Side-chain changes in a minibinder against a Ferrimicrobium putative pre-16S rRNA nuclease

A phenylalanine on a β-strand marks the binding site on the target, a putative pre-16S rRNA nuclease from Ferrimicrobium. The site also includes aliphatic side chains, accessible backbone groups, an arginine-rich loop and the helix that follows it. The binder has 66 residues and meets this surface with two helices. All structures and effects on binding described here come from computation, and none is measured.

Target sequence: MRAAGFDPGERRIGMAISVGEASFPLEVIQRVEGWLDRVRQLLEEYGVDVLVVGVPLSLDGGETESTRMARRFIAELSRIVDLPVVEVDERFSSRSVERALTEAGVSMRDQRGRVDDLAAADILQRYLDGLGNA

Starting binder sequence: SAEIEEMIKMLYANAKRSVKAFVYDMDEAREEGDEEEQASFLSDFSMTLTYIDDNAQAIIRAYERQ

Modelled complex:
């Protein structure tokens, strides 16, 4: 079984893949024309069986713009591949807190985007760890 | 094993890509004299090293299971 992890963003998508019980960063994909074809290409290349997507909700469980964007990303993927999607709840992750602070003008961290594939690997690793504990 | 070999290939590719990106970003920031960008890239690289270590530990654990 091979899983792909995703940290979908407005400008970039972080992607990771599993090898055994461990997640590995794979690529940061720019949200330019053809980005969906690049994702499909990587899914085929690595023989991915399941998609794991981070979905940031607000702390009260409501939807933010980031939530809606993650849901659109899932819908777009579902149109090009027939694979199961698992959502990973990011409400209380340090990444969710950093995004909220960035939107409030407190932090600049998310603007660089160089570490989006690391975020995807973290999302995927949490899913993989949950399988071992189930 | 094939699993361990794949982990090693992923670790190597990720480390190589990360070092190349870090050097490129640092060279550009230094050329422009942007000290805040330089500090940011050093911080990002430190985080990257943490993830490289995590992947190396996964390889070690895979060998221990053989």
């Amino acid at each position: 079984m091979r899983a792909a992890g995703f940290d979908p963003g407005e400008r970039r998508i972080g992607m990771a893949i599993s090898v055994g019980e461990a997640s590995f960063p794979l690529e940061v994909i720019q949200r330019v024309e053809g980005w969906l074809d690049r994702v499909r290409q990587l899914l085929e290349e690595y023989g991915v069986d399941v998609l794991v997507v981070g979905v940031p909700l607000s702390l009260d469980g409501g939807e933010t713009e980031s939530t809606r964007m993650a849901r659109r990303f899932i819908a777009e993927l579902s149109r090009i591949v027939d694979l199961p999607v698992v959502e990973v709840d990011e409400r209380f992750s340090s990444r969710s807190v950093e995004r909220a602070l960035t939107e409030a003008g407190v932090s600049m961290r998310d603007q660089r985007g160089r570490v989006d594939d690391l975020a995807a690997a973290d999302i995927l690793q949490r899913y993989l760890d949950g399988l071992g504990n189930a | 094993s094939a699993e361990i070999e794949e982990m090693i290939k992923m670790l190597y590719a990720n480390a190589k890509r990360s070092v190349k990106a870090f050097v490129y970003d640092m060279d550009e920031a230094r050329e422009e004299g942007d000290e805040e960008e330089q500090a940011s890239f050093l911080s990002d690289f430190s985080m990257t090293l943490t993830y490289i270590d995590d992947n190396a530990q996964a390889i070690i654990r895979a060998y221990e299971r053989q």

In the starting model, binder Met7, Met10 and Asn55 surround that phenylalanine, target Phe24. Binder Asn14, Arg17 and Asn55 hydrogen-bond to the neighbouring target backbone, while Asp44, Met47 and Tyr51 cover target Val115 and Leu118. Each design is compared with the template, meaning the best design up to that point, which is initially the starting sequence.

The change p.Met10Leu leaves predicted affinity about the same. Leucine, in the binder's first helix, rests against target Ile17 and Phe24 as methionine does, so one medium-sized hydrophobic residue appears to stand in for another. Elsewhere, binder Glu3 leaves target Gly20 and binder Asp25 loses its salt bridge to target Arg114. The template is unchanged.

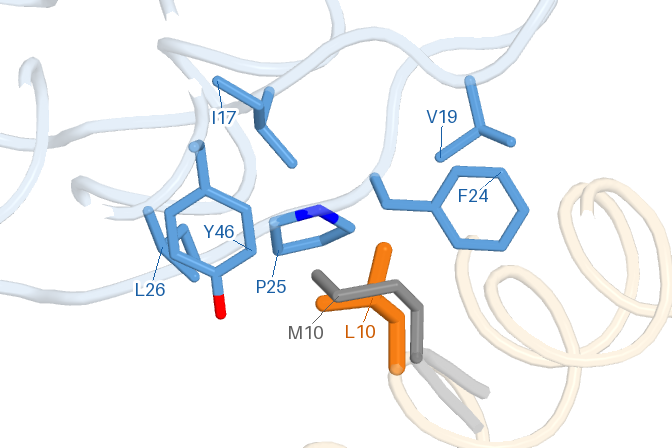
The change p.Met10Leu near target Ile17 and Phe24, with the old side chain in gray, the new one in orange and target residues in blue. Here and below, any dashes link polar atoms that lie close in one sampled model; the text follows the consensus of the predictions, so the two can differ.

At the same position, p.Met10Tyr is predicted to be harmful. Methionine fits against target Ile17 and Phe24, but the tyrosine design cannot be placed reliably, so its contacts are unknown. Since leucine is tolerated, a rigid ring with a polar tip may be too large or too polar for this spot.

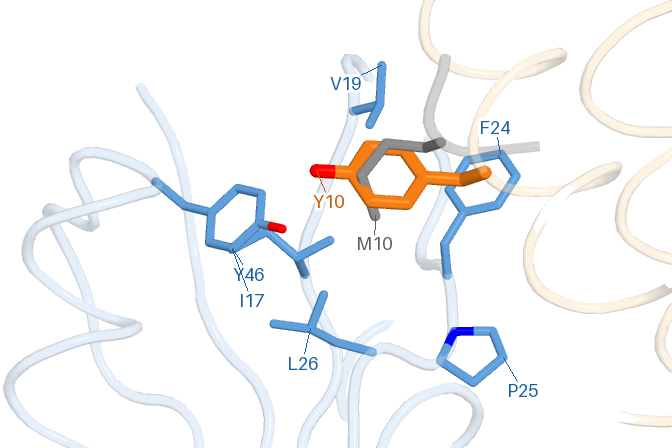
The change p.Met10Tyr, with target Ile17, Phe24 and Tyr46.

With p.Glu6Trp + p.Arg17Met, predicted affinity decreases sharply. In the template, binder Glu6 forms a salt bridge with target Arg2 and leans on Val19, while binder Arg17 hydrogen-bonds to the backbone of target Leu26. Neither replacement keeps the original charge, and the model finds no dependable arrangement for the complex. Lost polar interactions are a plausible cause, but the effect cannot be divided between the two changes.

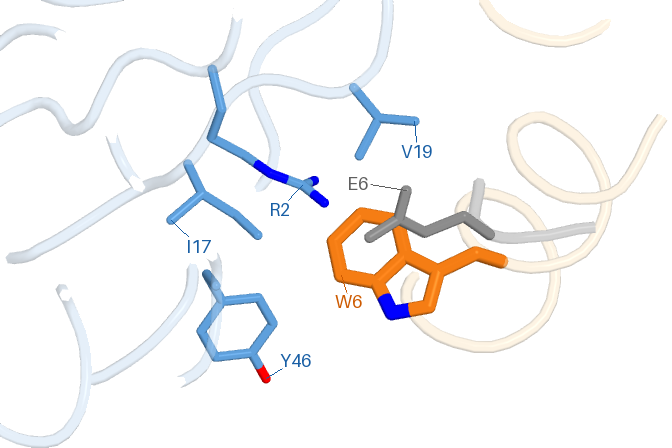
The change p.Glu6Trp, superimposed on the template's pose, beside target Arg2 and Val19.

The predicted effect of p.Phe41Val, in the second helix, is strongly positive, and this design becomes the template. Both phenylalanine and valine only graze target Arg112, so the local contacts do not explain the gain. The one new interaction lies elsewhere, a hydrogen bond from binder Tyr51 to target Asp122. Removing a bulky ring may let the helices settle differently against the target.

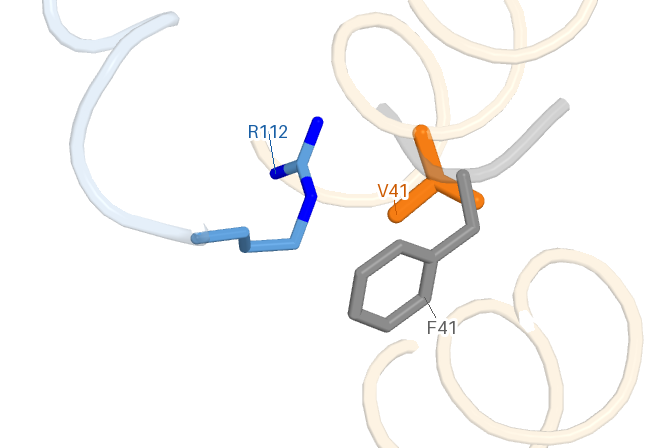
The change p.Phe41Val beside target Arg112.

Predicted affinity falls steeply with p.Met7Tyr. Binder Met7 lies across target Val19 and Phe24, where a flexible nonpolar chain can adapt to the strand surface. The tyrosine design yields no trustworthy binding geometry, which suggests, without showing directly, that this patch accommodates a large polar ring poorly.

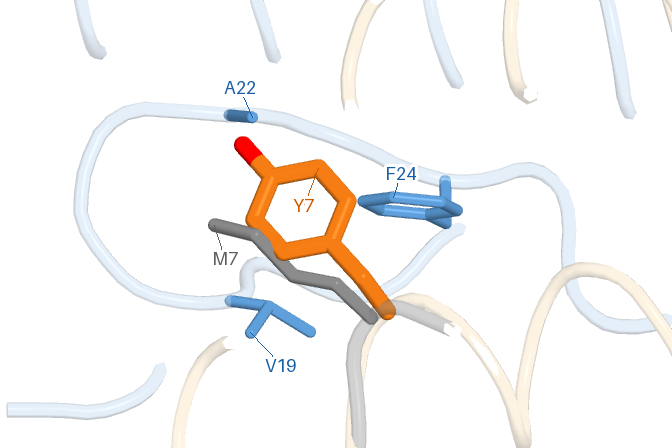
The change p.Met7Tyr, with target Val19, Ala22 and Phe24.

Late in the second helix, p.Ala58Gly is predicted to be very harmful. Alanine makes marginal contact with target Ala22, and glycine has no consistent partner. Binder Tyr51 also loses its hydrogen bonds to target Asp122 and the Leu118 backbone, along with its packing against Asp122, although binder Asp44 gains contact with target Arg109. Glycine favors helices much less than alanine does, so a looser helix could account for these more distant effects.

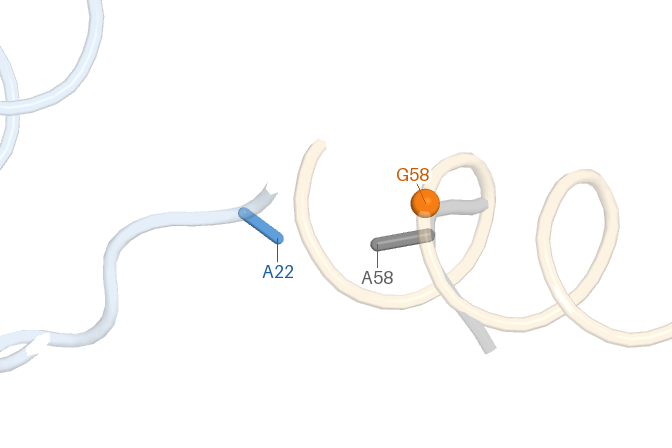
The change p.Ala58Gly beside target Ala22.

For p.Asn14Phe, in the first helix, the predicted effect is negative. Asparagine hydrogen-bonds to the backbone of target Pro25, whereas phenylalanine can only rest against that residue. Binder Tyr51 trades its hydrogen bonds with target Leu118 and Asp122 for one to the Ser23 backbone and contact with Pro25. Binder Arg17 gains a bond to the Pro25 backbone, and binder Met47 leaves target Val115. The ring seems to rearrange its neighbours without making up for what is lost.

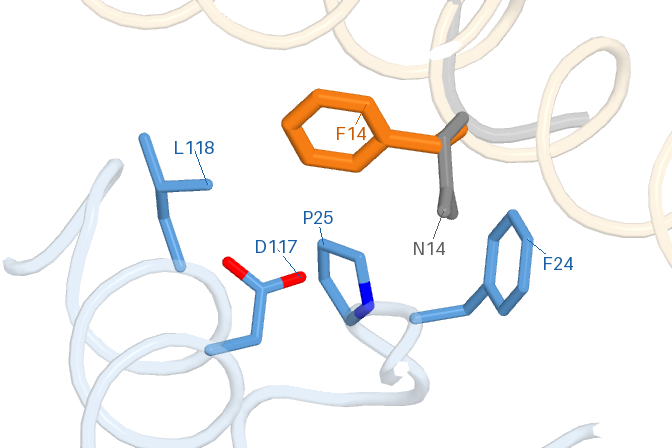
The change p.Asn14Phe, with target Phe24, Pro25 and Leu118.

The change p.Asn55Arg is predicted to be harmless, but brings no gain and is not retained. From the second helix, arginine reproduces both of asparagine's interactions, the hydrogen bond to the target Ser23 backbone and the contact with Phe24. Binder Tyr51 loses its hold on target Asp122 at no evident net cost, which argues against that interaction alone explaining the earlier large effects.

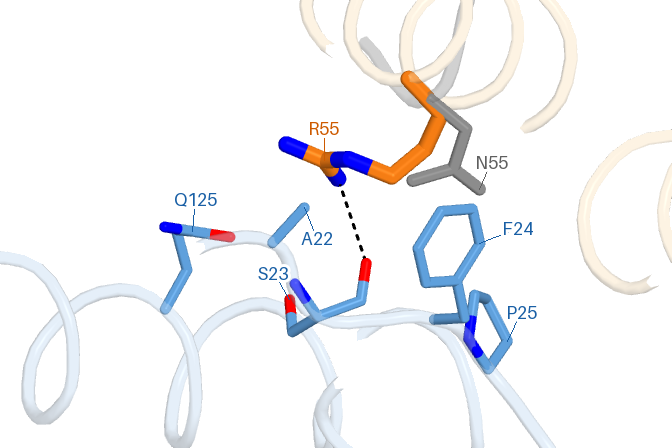
The change p.Asn55Arg near target Ser23 and Phe24.

The pair p.Asn14Phe + p.Ala58Ser decreases predicted affinity. Binder Phe14 touches target Pro25 and Leu118 but again lacks the backbone hydrogen bond, and binder Tyr51 again loses its bonds to target Leu118 and Asp122. Serine, like alanine, only brushes target Ala22. The outcome resembles that of p.Asn14Phe alone, so the phenylalanine could account for it, with no sign of rescue by serine.

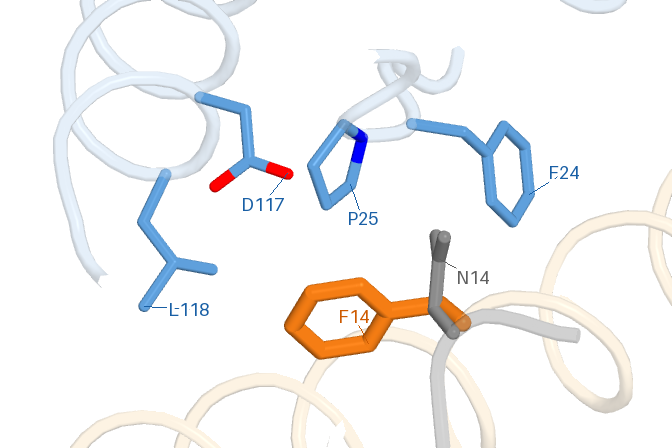
The change p.Asn14Phe in the paired design, with target Pro25, Asp117 and Leu118.

Applied to the template that carries Val41, p.Met10Leu increases predicted affinity and is carried forward. Leucine keeps methionine's contacts with target Ile17 and Phe24. Binder Glu3 gains contact with target Val19, while binder Asn14 loses its bond to the Pro25 backbone, an exchange that does not clearly explain the gain. Leucine's lower flexibility may help, but the same change is neutral in the starting sequence, so any advantage appears to depend on the rest of the binder.

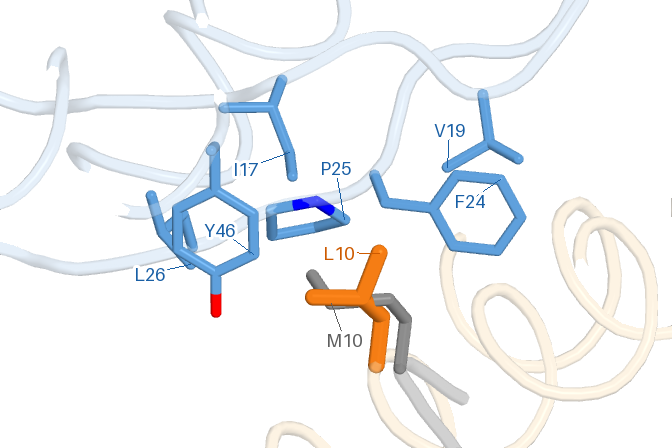
The change p.Met10Leu in the Val41 background, with target Ile17, Val19 and Phe24.

The predicted effect of p.Tyr24Glu is neutral, and the template stays as it is. Both side chains, in the first helix, are at the limit of contact with target Arg114. Glutamate forms no salt bridge in the model, a reminder that opposite charges need suitable geometry as well as proximity.

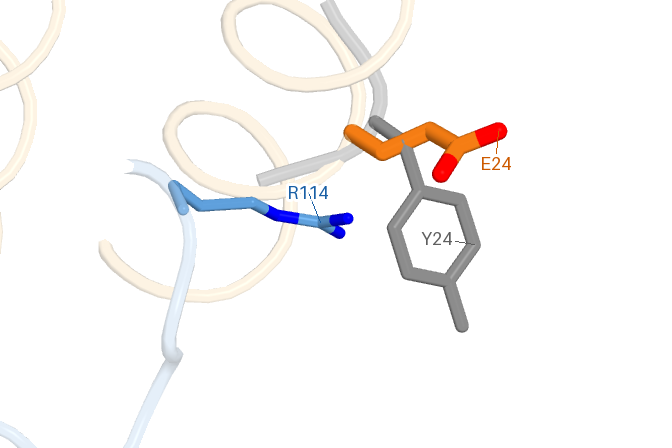
The change p.Tyr24Glu beside target Arg114.

One helical turn away, p.Ala21Tyr makes little difference to predicted affinity and is not adopted. Alanine already lies against target Arg114, and tyrosine keeps that contact without adding another partner. There seems to be room for a ring beside this loop, but little reward for it.

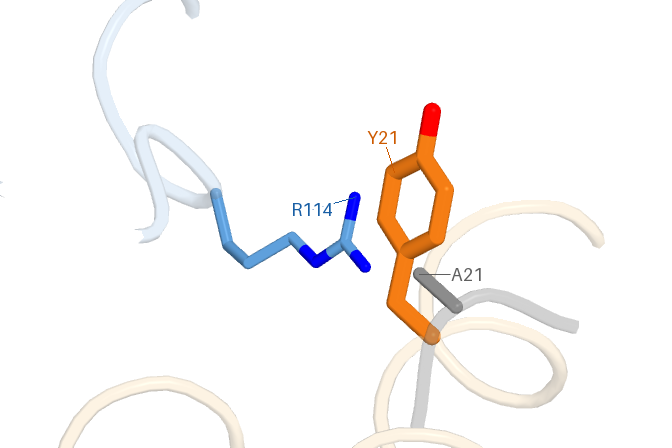
The change p.Ala21Tyr beside target Arg114.

The change p.Arg17Tyr has a strongly negative predicted effect. In the template, binder Arg17 links two parts of the target, through a hydrogen bond to the Leu26 backbone and a salt bridge with Asp117. Tyrosine makes neither and lies against target Arg114, which loses its interactions with binder Ala21 and Asp25. New hydrogen bonds from binder Asn14 to target Pro25 and binder Ser18 to target Arg114 do not compensate. Arginine's reach and positive charge probably both matter here.

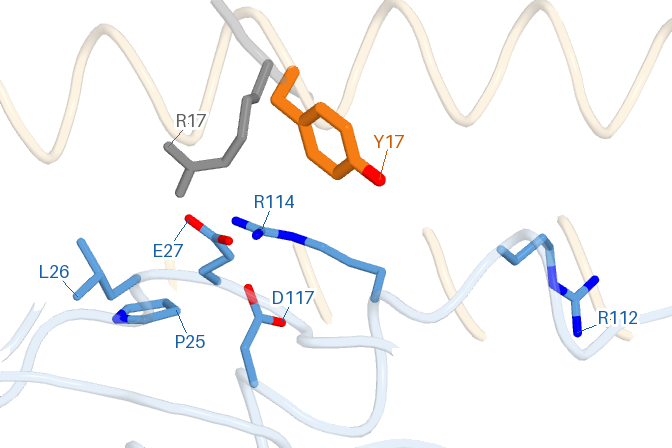
The change p.Arg17Tyr, with target Leu26, Arg114 and Asp117.

In the second helix, p.Thr48Ser is predicted to be harmless, though it does not displace the template. Threonine and serine each make only slight contact with target Leu118, so the extra methyl group appears to contribute little in this background. Binder Asn14 regains its bond to the target Pro25 backbone without a clear benefit.

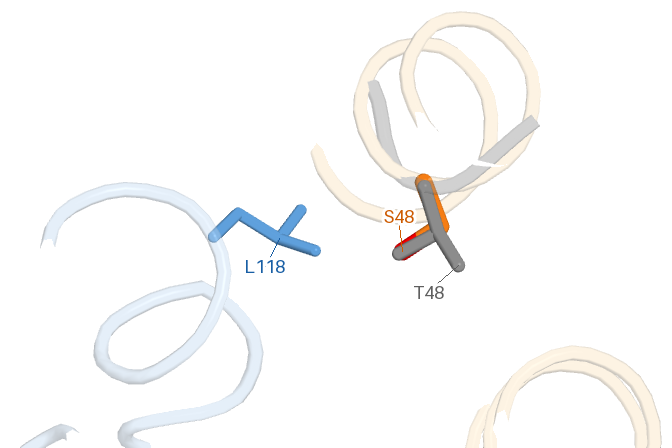
The change p.Thr48Ser beside target Leu118.

Predicted affinity decreases with p.Tyr51Phe. The ring still sits against target Leu118 and Ala121 and now touches Asp122, but without the hydroxyl it cannot hydrogen-bond to the Leu118 backbone. Contacts also shift at the loop, where target Arg114 gains binder Glu37 and Ser40 as partners and loses Ala21. One reading is that a large ring here is less favorable when it lacks a polar anchor.

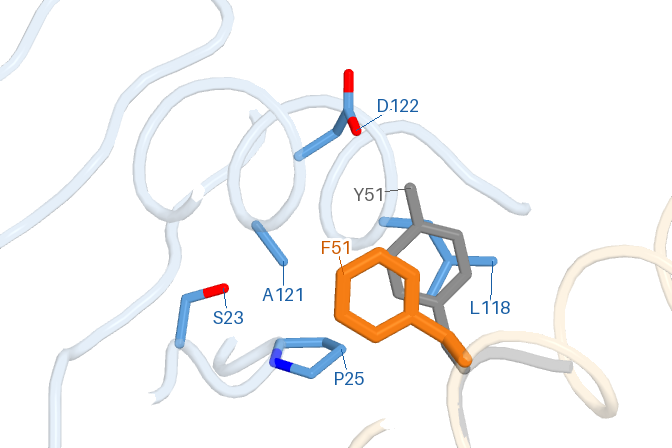
The change p.Tyr51Phe, with target Leu118, Ala121 and Asp122.

The combination p.Ala21Tyr + p.Tyr51Ala is predicted to be helpful, and both changes enter the template. Binder Tyr21 contacts target Arg114 as alanine does. Binder Ala51 keeps contact with target Leu118 but gives up the backbone hydrogen bond and the contact with Ala121. Meanwhile, binder Thr48 closes onto Leu118 and binder Asn14 recovers its bond to the target Pro25 backbone. Because p.Ala21Tyr alone is neutral on the same template, the gain points to Ala51, either by itself or in concert with Tyr21. Removing the ring altogether may allow a closer fit, whereas phenylalanine keeps the bulk and forfeits the bond.

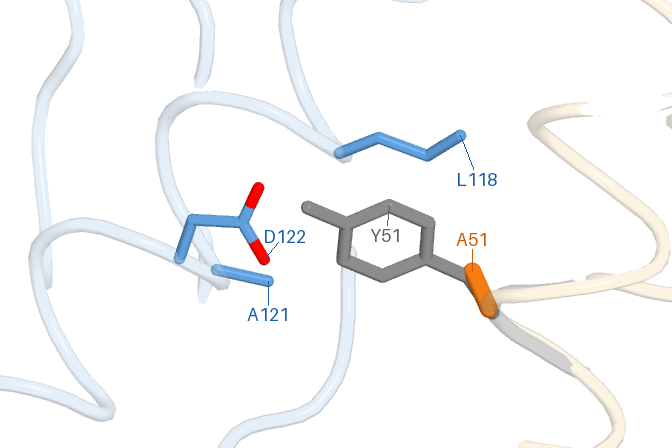
The change p.Tyr51Ala, with target Leu118, Ala121 and Asp122.

The best design overall is p.Met10Leu + p.Ala21Tyr + p.Phe41Val + p.Tyr51Ala. Its predicted affinity is far higher than that of the starting sequence, and its interface is modelled with confidence.

Final binder sequence: SAEIEEMIKLLYANAKRSVKYFVYDMDEAREEGDEEEQASVLSDFSMTLTAIDDNAQAIIRAYERQ

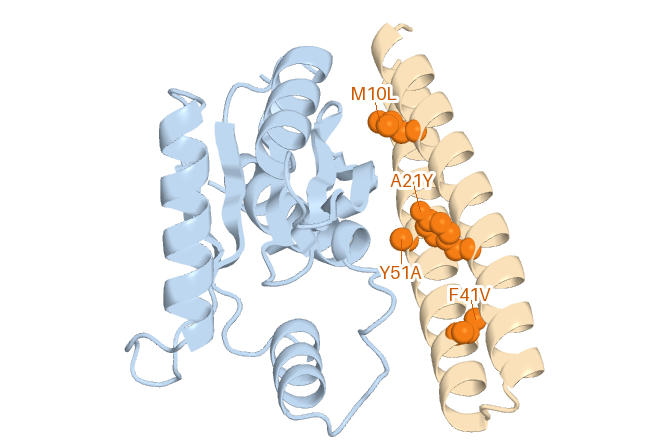
The whole final complex, with the target in pale blue, the binder in pale orange and side chains that differ from the start as orange spheres.

Against this target, the predictions favor medium-sized nonpolar side chains over the patch formed by target Ile17, Val19 and Phe24, namely methionine at binder position 7 and leucine at 10. The adjacent backbone calls for hydrogen-bonding partners, with asparagine at binder position 14 for target Pro25 and asparagine or arginine at 55 for target Ser23. Binder Arg17 supplies the positive charge that meets target Asp117. Acidic residues face the target's arginines in the final model: binder Glu6 pairs with Arg2, Asp25 with Arg112 and Arg114, and Glu37 and Asp44 with Arg112, although none of these acids is changed in isolation.

Over target Val115 and Leu118, the predictions favor packing by binder Met47, Thr48 and a small Ala51, the last assessed only alongside Tyr21. They also prefer valine to phenylalanine at binder position 41, despite its minimal contact, and tolerate the single changes at 21, 24 and 48. The binder choices they advise against are tyrosine at 7, 10 or 17, phenylalanine at 14 or 51, and glycine in place of the helical Ala58.